The target is a bacterial protein containing a DUF1643 domain, and the sequence shown may be just one domain of it.

Target: MYRDAVISPCSRYRYSLTRKWGDGPQVLFVMLNPSTADATTDDRTIGRCISFADSWGFGSLVVGNLFAFRTPSPAELMSADEPVGPENDHWLEKLGEQASLTVAAWGNAGSYLGRAALVSPRLVRPHFLRLTSAGQPSHPLYVSGDTRPTPWEPQ

The binder is a 118-residue nanobody, numbered sequentially along its chain.

Starting binder: QVQLVESGGGLVQAGGSLRLSCVVSGSLSGVPQMGWYRQAPGKQRELVAAILLETFLYYVDSVKGRFTISKDNAKKTVYLQMNSLKPEDTADYFCNLILNVLNREQVWGQGTQVTVSS

A model of the two together, with the target as the first chain:
């Protein structure tokens, strides 16, 4: 399996994470923010995304985030001075152009600082796994493993 | 065991068209990926076109706008319509079903030769 990640020189931001285990098109997952996964290490969320993409017949995924700031802590994210990251919007655009399909999966916290509303209309061929009662795309860990992506028309 | 039989290859002049067919001995329903690979002499096999999620179509950049992949579930057949053929399209073409990408659980046909003369 090919493994890569783009991490800022200061190590505080992860702009992309790539996994490739087969040929063909790439799916982009856009989540809230990076936790512990890096170029060589998967966490439970990345493992779940691989399982989804594999079950859909994809051999490659890339992960982007509404906020590039690396933390497992929601409180730390909300106290960070620059949680988005200076290169994150550039990376989201680049990843969207390269991917064949985009799955939004950032949860209700995506409304923080208006990020979901700012990013959603710029996503290329956006999809979701499930919507929360608040209309936000659910995190992959809270969705049944046999779920297929649904085309999304975000507000 | 699922078997794949390709047909429709042959010799064609540049600018011409060919339609490849791949007859499958099993059901096409629920197969995550089905597609066409090609391999030119001395080169590695490359994915040319695929159907994912029953309806999502993938094409390698070099064939976009010229090739069309399709399937017919009732006939258990996968097709590749190849238009505006170029000498660079000369290769053995292989039909492929992928049941699980991560575990490389897949089935291959024996291939059909396409030769495009200038």
């Amino acid at each position: 399996m090919y493994r890569d990640a783009v991490i800022s020189p200061c190590s505080r931001y992860r702009y992309s994470l790539t996994r490739k285990w087969g040929d063909g098109p790439q799916v982009l997952f856009v989540m809230l923010n990076p936790s512990t996964a890096d170029a060589t290490t998967d966490d439970r969320t990345i493992g779940r995304c691989i399982s989804f993409a594999d079950s859909w017949g994809f051999g490659s995924l890339v992960v982007g985030n509404l906020f590039a700031f690396r933390t497992p802590s929601p409180a730390e994210l909300m106290s960070a001075d620059e949680p988005v990251g200076p290169e994150n919007d550039h990376w989201l655009e680049k990843l969207g152009e390269q991917a064949s399909l985009t799955v939004a999966a950032w949860g209700n916290a995506g409304s923080y600082l208006g990020r979901a509303a700012l990013v959603s209309p710029r996503l290329v061929r956006p999809h979701f796994l499930r919507l929360t009662s608040a209309g936000q795309p659910s995190h992959p860990l809270y969705v049944s493993g046999d779920t297929r992506p649904t085309p999304w028309e975000p507000q | 065991q699922v078997q794949l039989v390709e047909s429709g290859g042959g010799l064609v002049q540049a600018g011409g068209s060919l339609r490849l067919s791949c007859v499958v001995s099993g059901s096409l329903s629920g197969v995550p990926q089905m597609g066409w690979y090609r391999q030119a002499p001395g080169k590695q096999r490359e994915l040319v076109a695929a159907i994912l999620l029953e309806t999502f179509l993938y094409y390698v950049d070099s064939v976009k706008g010229r090739f069309t992949i399709s399937k017919d579930n009732a006939k258990k057949t996968v097709y590749l319509q190849m238009n505006s053929l170029k000498p660079e399209d000369t290769a053995d073409y292989f039909c492929n079903l992928i049941l699980n990408v991560l575990n490389r659980e897949q089935v291959w046909g024996q291939g059909t030769q396409v030769t495009v003369s200038s």

The target's site includes a loop stretch from Trp21 to Pro25, the helical residues Asp54, Ser55 and Trp56, the loop residues Gly57 and Phe58 just beyond, and Pro149. Every structure and binding outcome here is a prediction from modelling, not a measurement. Each variant is built from and compared with the parent, the best design so far, and the changes always refer to binder residues.

True or false: the Y58L variant would outperform the starting binder.

Prediction: False, it would underperform. In CDR2, Tyr58 lies against the target's Gly24 and Pro25. With leucine the binder docks differently, and this residue meets the target's Pro74, Ala75 and Met78 instead. The flat ring may help hold the original placement.

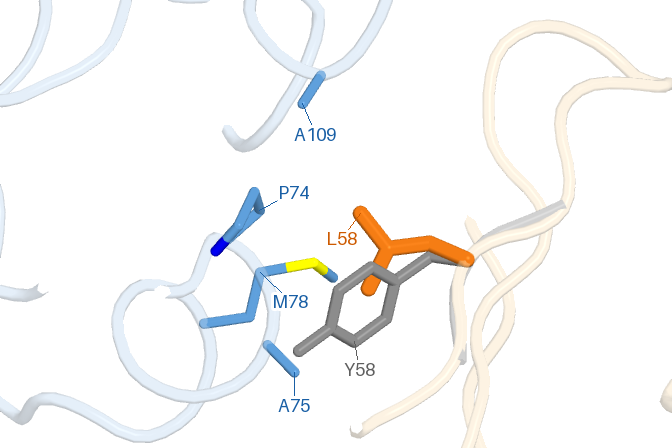
Y58L near the target's Pro74, Ala75 and Met78, with the old binder laid onto the new pose (old side chain gray, new orange, target residues blue). Dashes in these pictures mark polar contacts in a single prediction; a bond that most other predictions lack is treated as absent in the text.

Does P32I/L53W/Y58A weaken the interaction with the target?

Prediction: Yes, severely. In the parent, Pro32 of CDR1 grazes the target's Ser55 to Gly57, Leu53 of CDR2 rests on Trp56 and Pro149, and Tyr58 covers Gly24 and Pro25. The variant cannot be placed reliably, and no single change can be blamed.

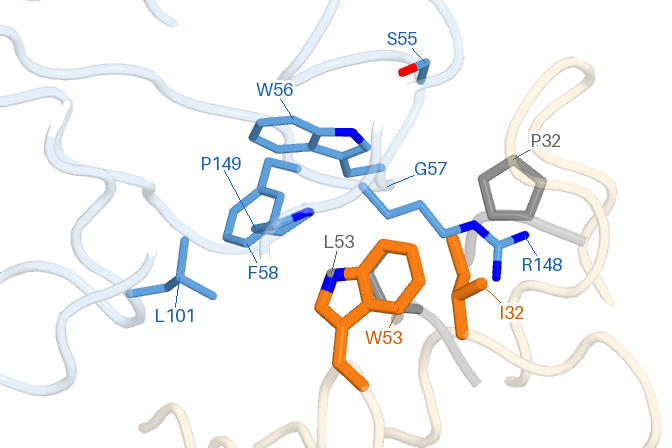
L53W and P32I, with target residues including Ser55, Trp56 and Pro149.

Characterise the binding outcome of N100S.

Prediction: Greatly improved binding. Both asparagine and serine at this CDR3 position hydrogen-bond to the target's Asp54, and the neighbouring Val101 now also touches the target's Gly59. The shorter side chain may let the loop settle closer while keeping its bond. This variant becomes the parent.

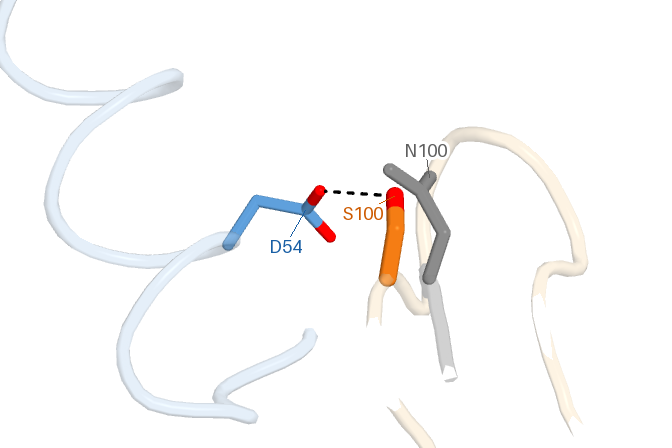
N100S beside the target's Asp54.

True or false: the F56L variant binds less tightly than the parent.

Prediction: False; it binds more tightly. Phe56 of CDR2 touched the target's Pro25 and Ser100 in the starting design, but has no lasting contact in the current parent. Leucine nestles against the target's Phe58 and Ser100, suggesting that a branched side chain fits here more easily than a rigid ring. F56L is carried forward.

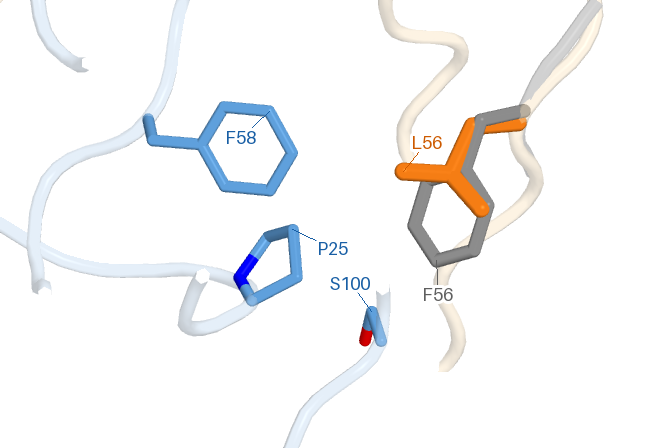
F56L with the target's Pro25, Phe58 and Ser100.

Pick the right word for the R104S variant's binding: stronger or weaker?

Prediction: Weaker. Neither arginine nor serine at this CDR3 position keeps in touch with the target, so the contacts do not explain the loss. An effect on loop shape or overall charge is possible.

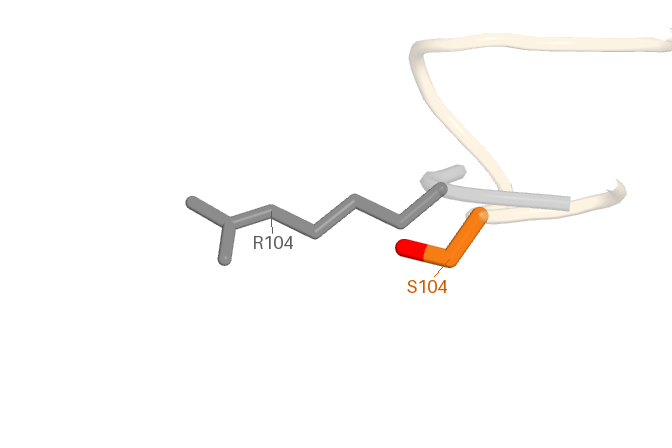
R104S, with no target residue close enough to be drawn.

After L52F, how well does this binder bind?

Prediction: Probably much less well than before. Leu52 of CDR2 sits against the target's Pro25, Gly57 and Phe58, and phenylalanine touches the same residues. The contacts alone give no reason, though the ring may be too bulky for this spot.

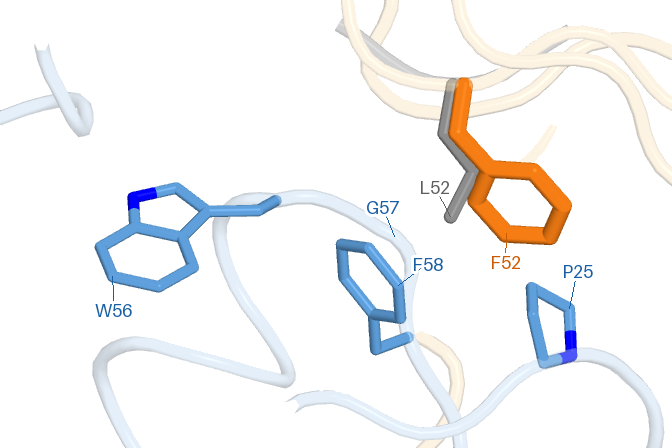
L52F with the target's Pro25, Gly57 and Phe58.

True or false: the L52F/L53M/S100T variant would outperform the parent.

Prediction: False, it would fall far short. The changes affect Leu52 on the target's Pro25, Gly57 and Phe58, Leu53 on Trp56, Arg148 and Pro149, and the bond from the binder's Ser100 to Asp54. No dependable bound structure emerges. L52F was already costly alone, so this says little about methionine or threonine.

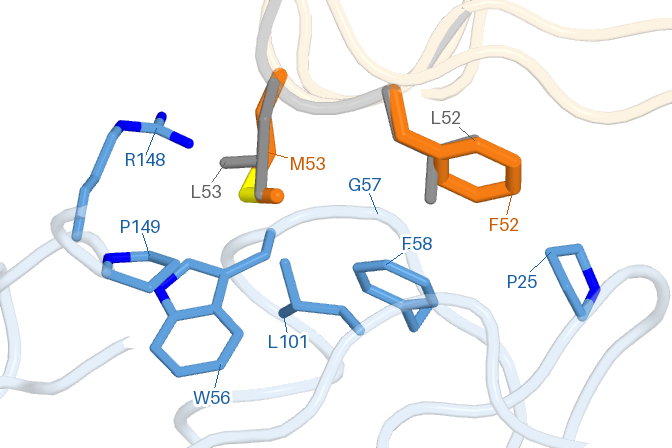
L53M and L52F, with target residues including Pro25, Trp56, Phe58 and Pro149.

Does P32G weaken the interaction with the target?

Prediction: Yes, considerably. The parent's Pro32 presses against the target's Ser55 and Trp56, which glycine only brushes. The binder shifts and, despite some new contacts, loses the hydrogen bonds from its Gln33 to the target's Gly57 backbone and from its Ser100 to Asp54. Glycine offers no side chain and probably loosens CDR1.

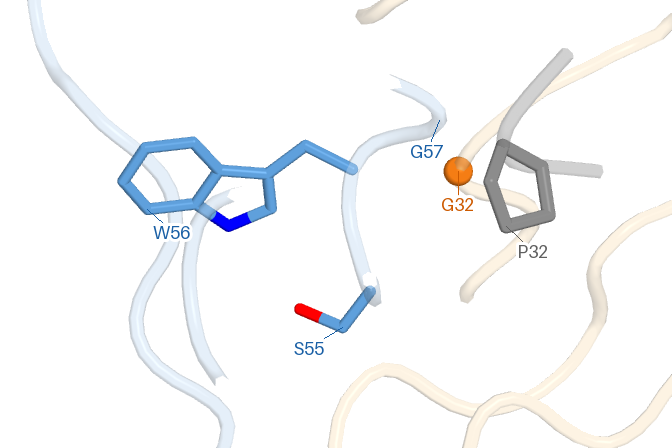
P32G with the target's Ser55, Trp56 and Gly57.

Characterise the binding outcome of Y58L in the current parent.

Prediction: Greatly impaired binding. This time leucine stays on the target's Pro25 but no longer reaches Gly24. The binder's Leu47 also leaves Asp23, and its Leu56 leaves the target's Ser100. A hydrophobic side chain alone seems insufficient, perhaps because a broad ring better covers a glycine-proline surface.

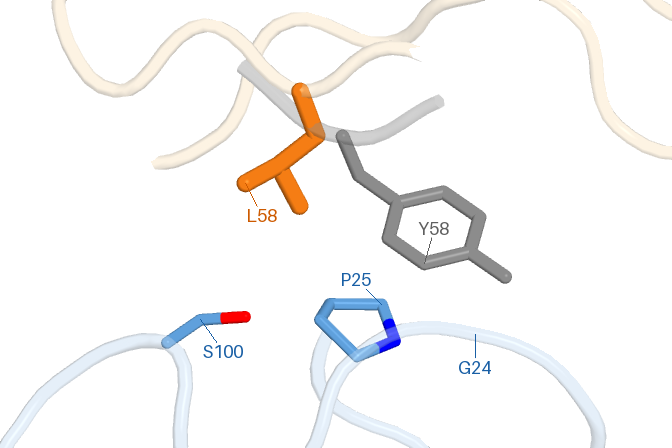
Y58L with the target's Gly24, Pro25 and Ser100.

True or false: the L53A/Y58N/L102V variant binds less tightly than the parent.

Prediction: True, far less tightly. Leu53 and Tyr58 both shrink, as does Leu102 of CDR3, which lies against the target's Trp21 and Asp54 and bonds to Asp54 through its backbone. The model finds no convincing placement. Lost hydrophobic surface is a likely cause, but the changes cannot be judged separately.

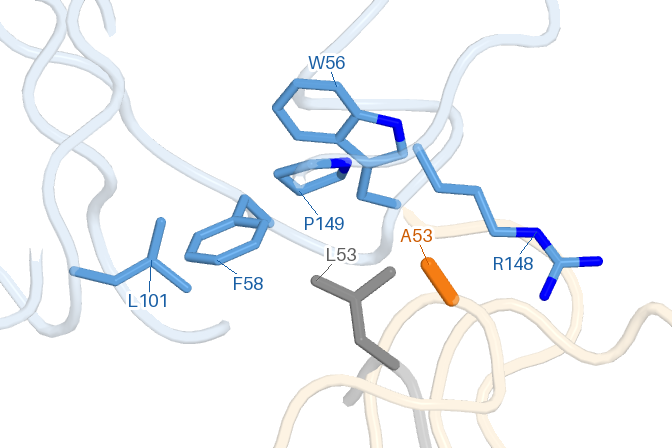
L53A, with target residues including Trp56, Arg148 and Pro149.

Pick the right word for the L53G variant's binding: stronger or weaker?

Prediction: Much weaker. Glycine removes the side chain that rests on the target's Trp56, Arg148 and Pro149, and this alone leaves the binder without a reliable docking position. Leu53 appears to be a hydrophobic anchor, although added backbone flexibility could also contribute.

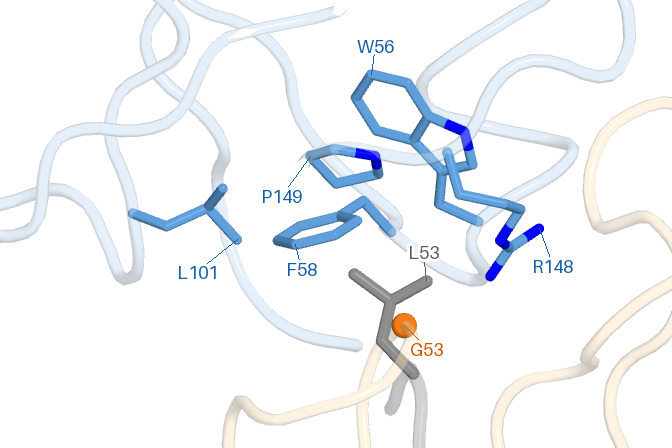
L53G, with target residues including Trp56, Arg148 and Pro149.

After Y58T, how well does this binder bind?

Prediction: Probably far less well than before. Threonine keeps the contact with the target's Pro25 but loses Gly24. The binder moves, and its framework Leu47 parts from Asp23. A small side chain with a hydroxyl apparently cannot stand in for tyrosine's ring.

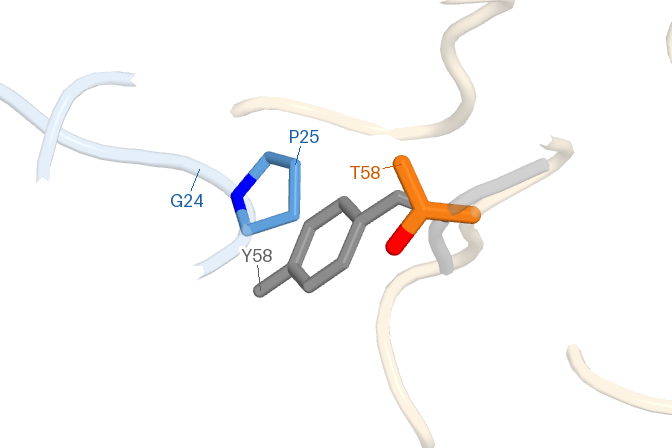
Y58T with the target's Gly24 and Pro25.

True or false: the L102H variant would outperform the parent.

Prediction: False, it would do far worse. Histidine holds neither leucine's contacts with the target's Trp21 and Asp54 nor its backbone bond to Asp54. The binder shifts, forming other bonds but losing the hold of Pro32 and Gln33 on the target's Ser55 to Gly57. A polar ring seems a poor substitute for leucine beside Trp21.

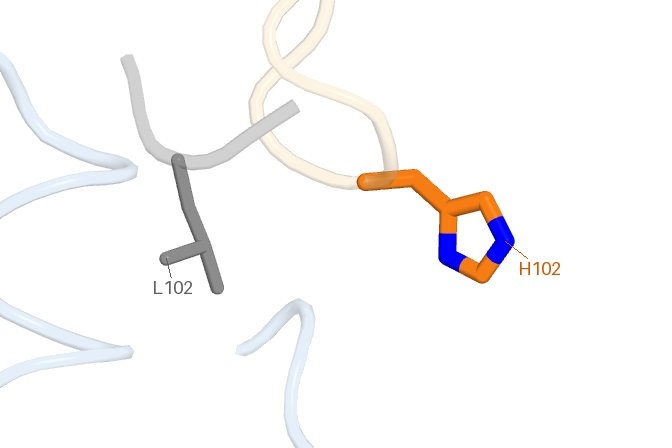
L102H, with the old binder laid onto the new pose and no target residue close enough to be drawn.

Does L99N weaken the interaction with the target?

Prediction: Yes, it weakens it. Leu99 of CDR3 only skims the target's Asp54, whereas asparagine hydrogen-bonds to the Ser55 backbone. However, the binder's Pro32 comes off Ser55 and Trp56, and its Gln33 switches its bond from Gly57 to Trp56. The new bond apparently does not repay the disturbance to CDR1.

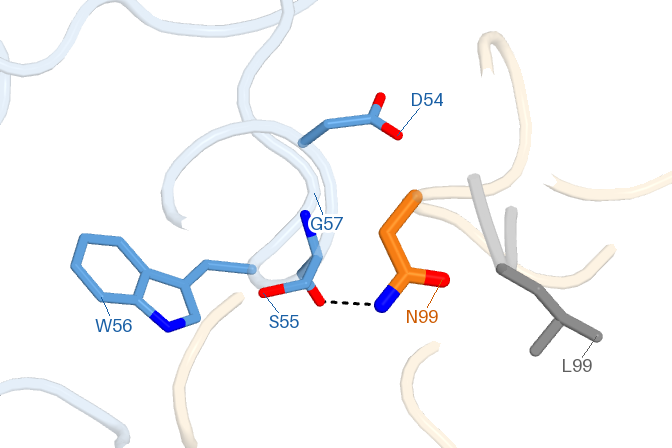
L99N with the target's Asp54, Ser55, Trp56 and Gly57.

Characterise the binding outcome of Q33S.

Prediction: Impaired binding. Gln33 of CDR1 hydrogen-bonds to the target's Gly57 backbone, and serine, probably too short, merely grazes Trp56 and Gly57. The binder slides, picking up some contacts but losing those of Pro32 and the bond from its Ser100 to the target's Asp54.

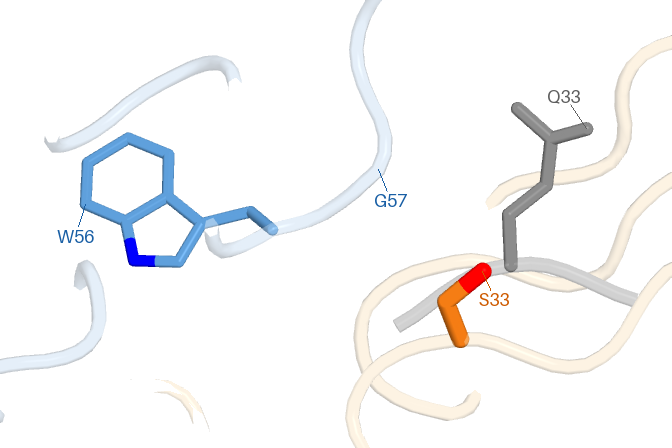
Q33S with the target's Trp56 and Gly57.

True or false: the P32K/L52V/V101P variant binds less tightly than the parent.

Prediction: False; binding is roughly equal. Lys32 keeps the target's Ser55 but not Trp56, and Val52 keeps all of leucine's partners. Pro101 trades valine's Trp21 contact and backbone bond to Asp54 for contact with Gly57 and Phe58. The framework's Tyr37 gains a hydrogen bond to the target's Asp23. Gains and losses may cancel, and the parent is retained.

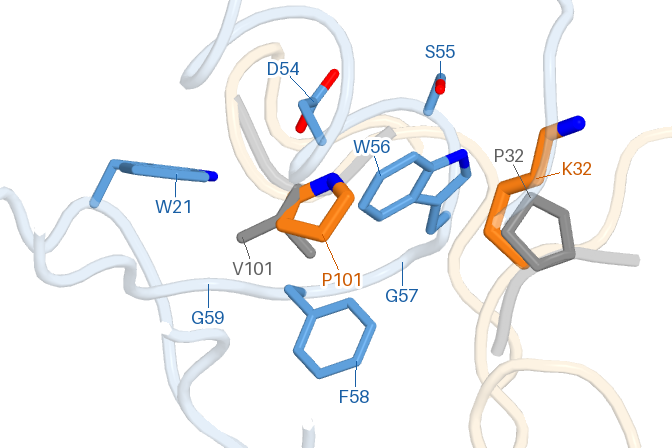
V101P and P32K, with target residues including Trp21, Asp54, Ser55 and Gly57.

Pick the right word for the Y58F variant's binding: stronger or weaker?

Prediction: Neither; about equal. Phenylalanine covers the target's Gly24 and Pro25 just as tyrosine does. Set beside the leucine and threonine variants, this suggests that the ring matters and the hydroxyl adds little. The parent keeps Tyr58.

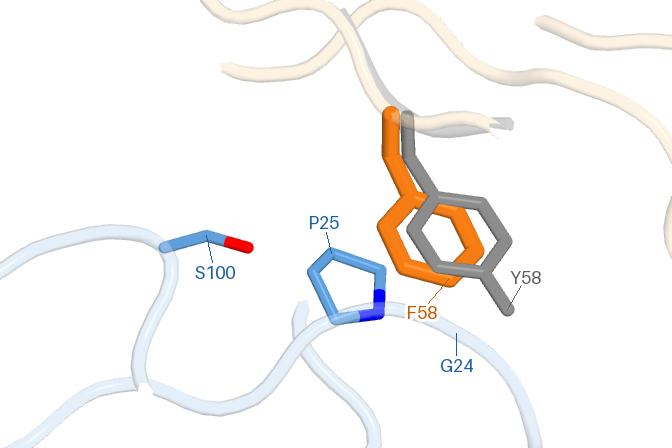
Y58F with the target's Gly24, Pro25 and Ser100.

After Q33R/M34V/V101S, how well does this binder bind?

Prediction: Probably better than before. Arg33 preserves glutamine's bond to the target's Gly57 backbone and adds a backbone hydrogen bond and a salt bridge with Asp23, which the binder's Tyr37 now also bonds to. Position 34 of CDR1 stays clear of the target. Ser101 gives up valine's contact with Trp21 but retains the backbone bond to Asp54. Pairing a long, positive side chain with Asp23 is a plausible source of the gain, though no variant isolates it. All three changes are kept.

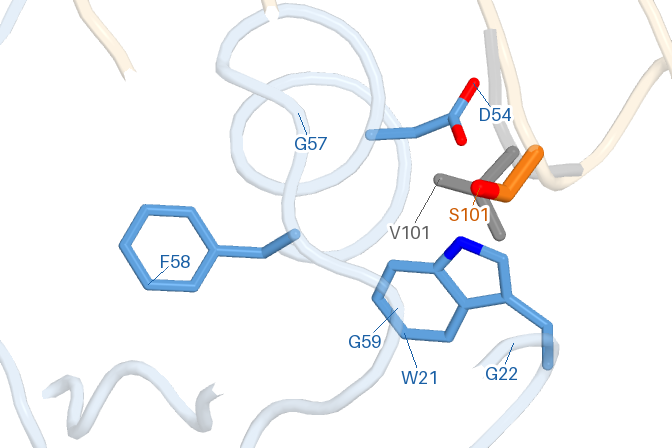
V101S, with target residues including Trp21, Asp54 and Gly57.

The best design overall is therefore Q33R/M34V/F56L/N100S/V101S. It is predicted to bind far better than the starting binder, and its interface is modelled with confidence.

Final binder: QVQLVESGGGLVQAGGSLRLSCVVSGSLSGVPRVGWYRQAPGKQRELVAAILLETLLYYVDSVKGRFTISKDNAKKTVYLQMNSLKPEDTADYFCNLILSSLNREQVWGQGTQVTVSS

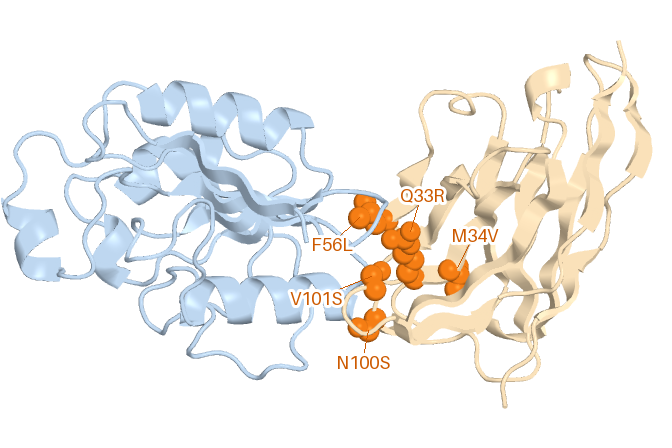
The final complex, with the target pale blue, the binder pale orange and the side chains that differ from the start as orange spheres.

Against this target, the predictions favor hydrophobic CDR2 contacts flanked by polar bonds to two aspartates. In CDR2 they favor leucine at 53 against the target's Trp56, Arg148 and Pro149, leucine at 56, and an aromatic ring at 58 over Gly24 and Pro25. Position 52 suits leucine, with valine tolerated in one combination.

For the target's Asp54, they favor serine at binder position 100, backbone bonds from 101 and 102, and leucine at 102, which also meets Trp21. Position 101 appears more tolerant. In CDR1 they favor proline at 32 against the target's Ser55 and Trp56, and a long hydrogen-bond donor at 33 that reaches Gly57. In the best design this is arginine, which joins the framework's Tyr37 and Leu47 around the target's Asp23.

The predictions argue against glycine at 32 or 53, serine at 33, phenylalanine at 52, leucine or threonine at 58, and histidine at 102. They also disfavor asparagine at 99, despite its new hydrogen bond, and serine in place of Arg104, even though that residue makes no lasting contact.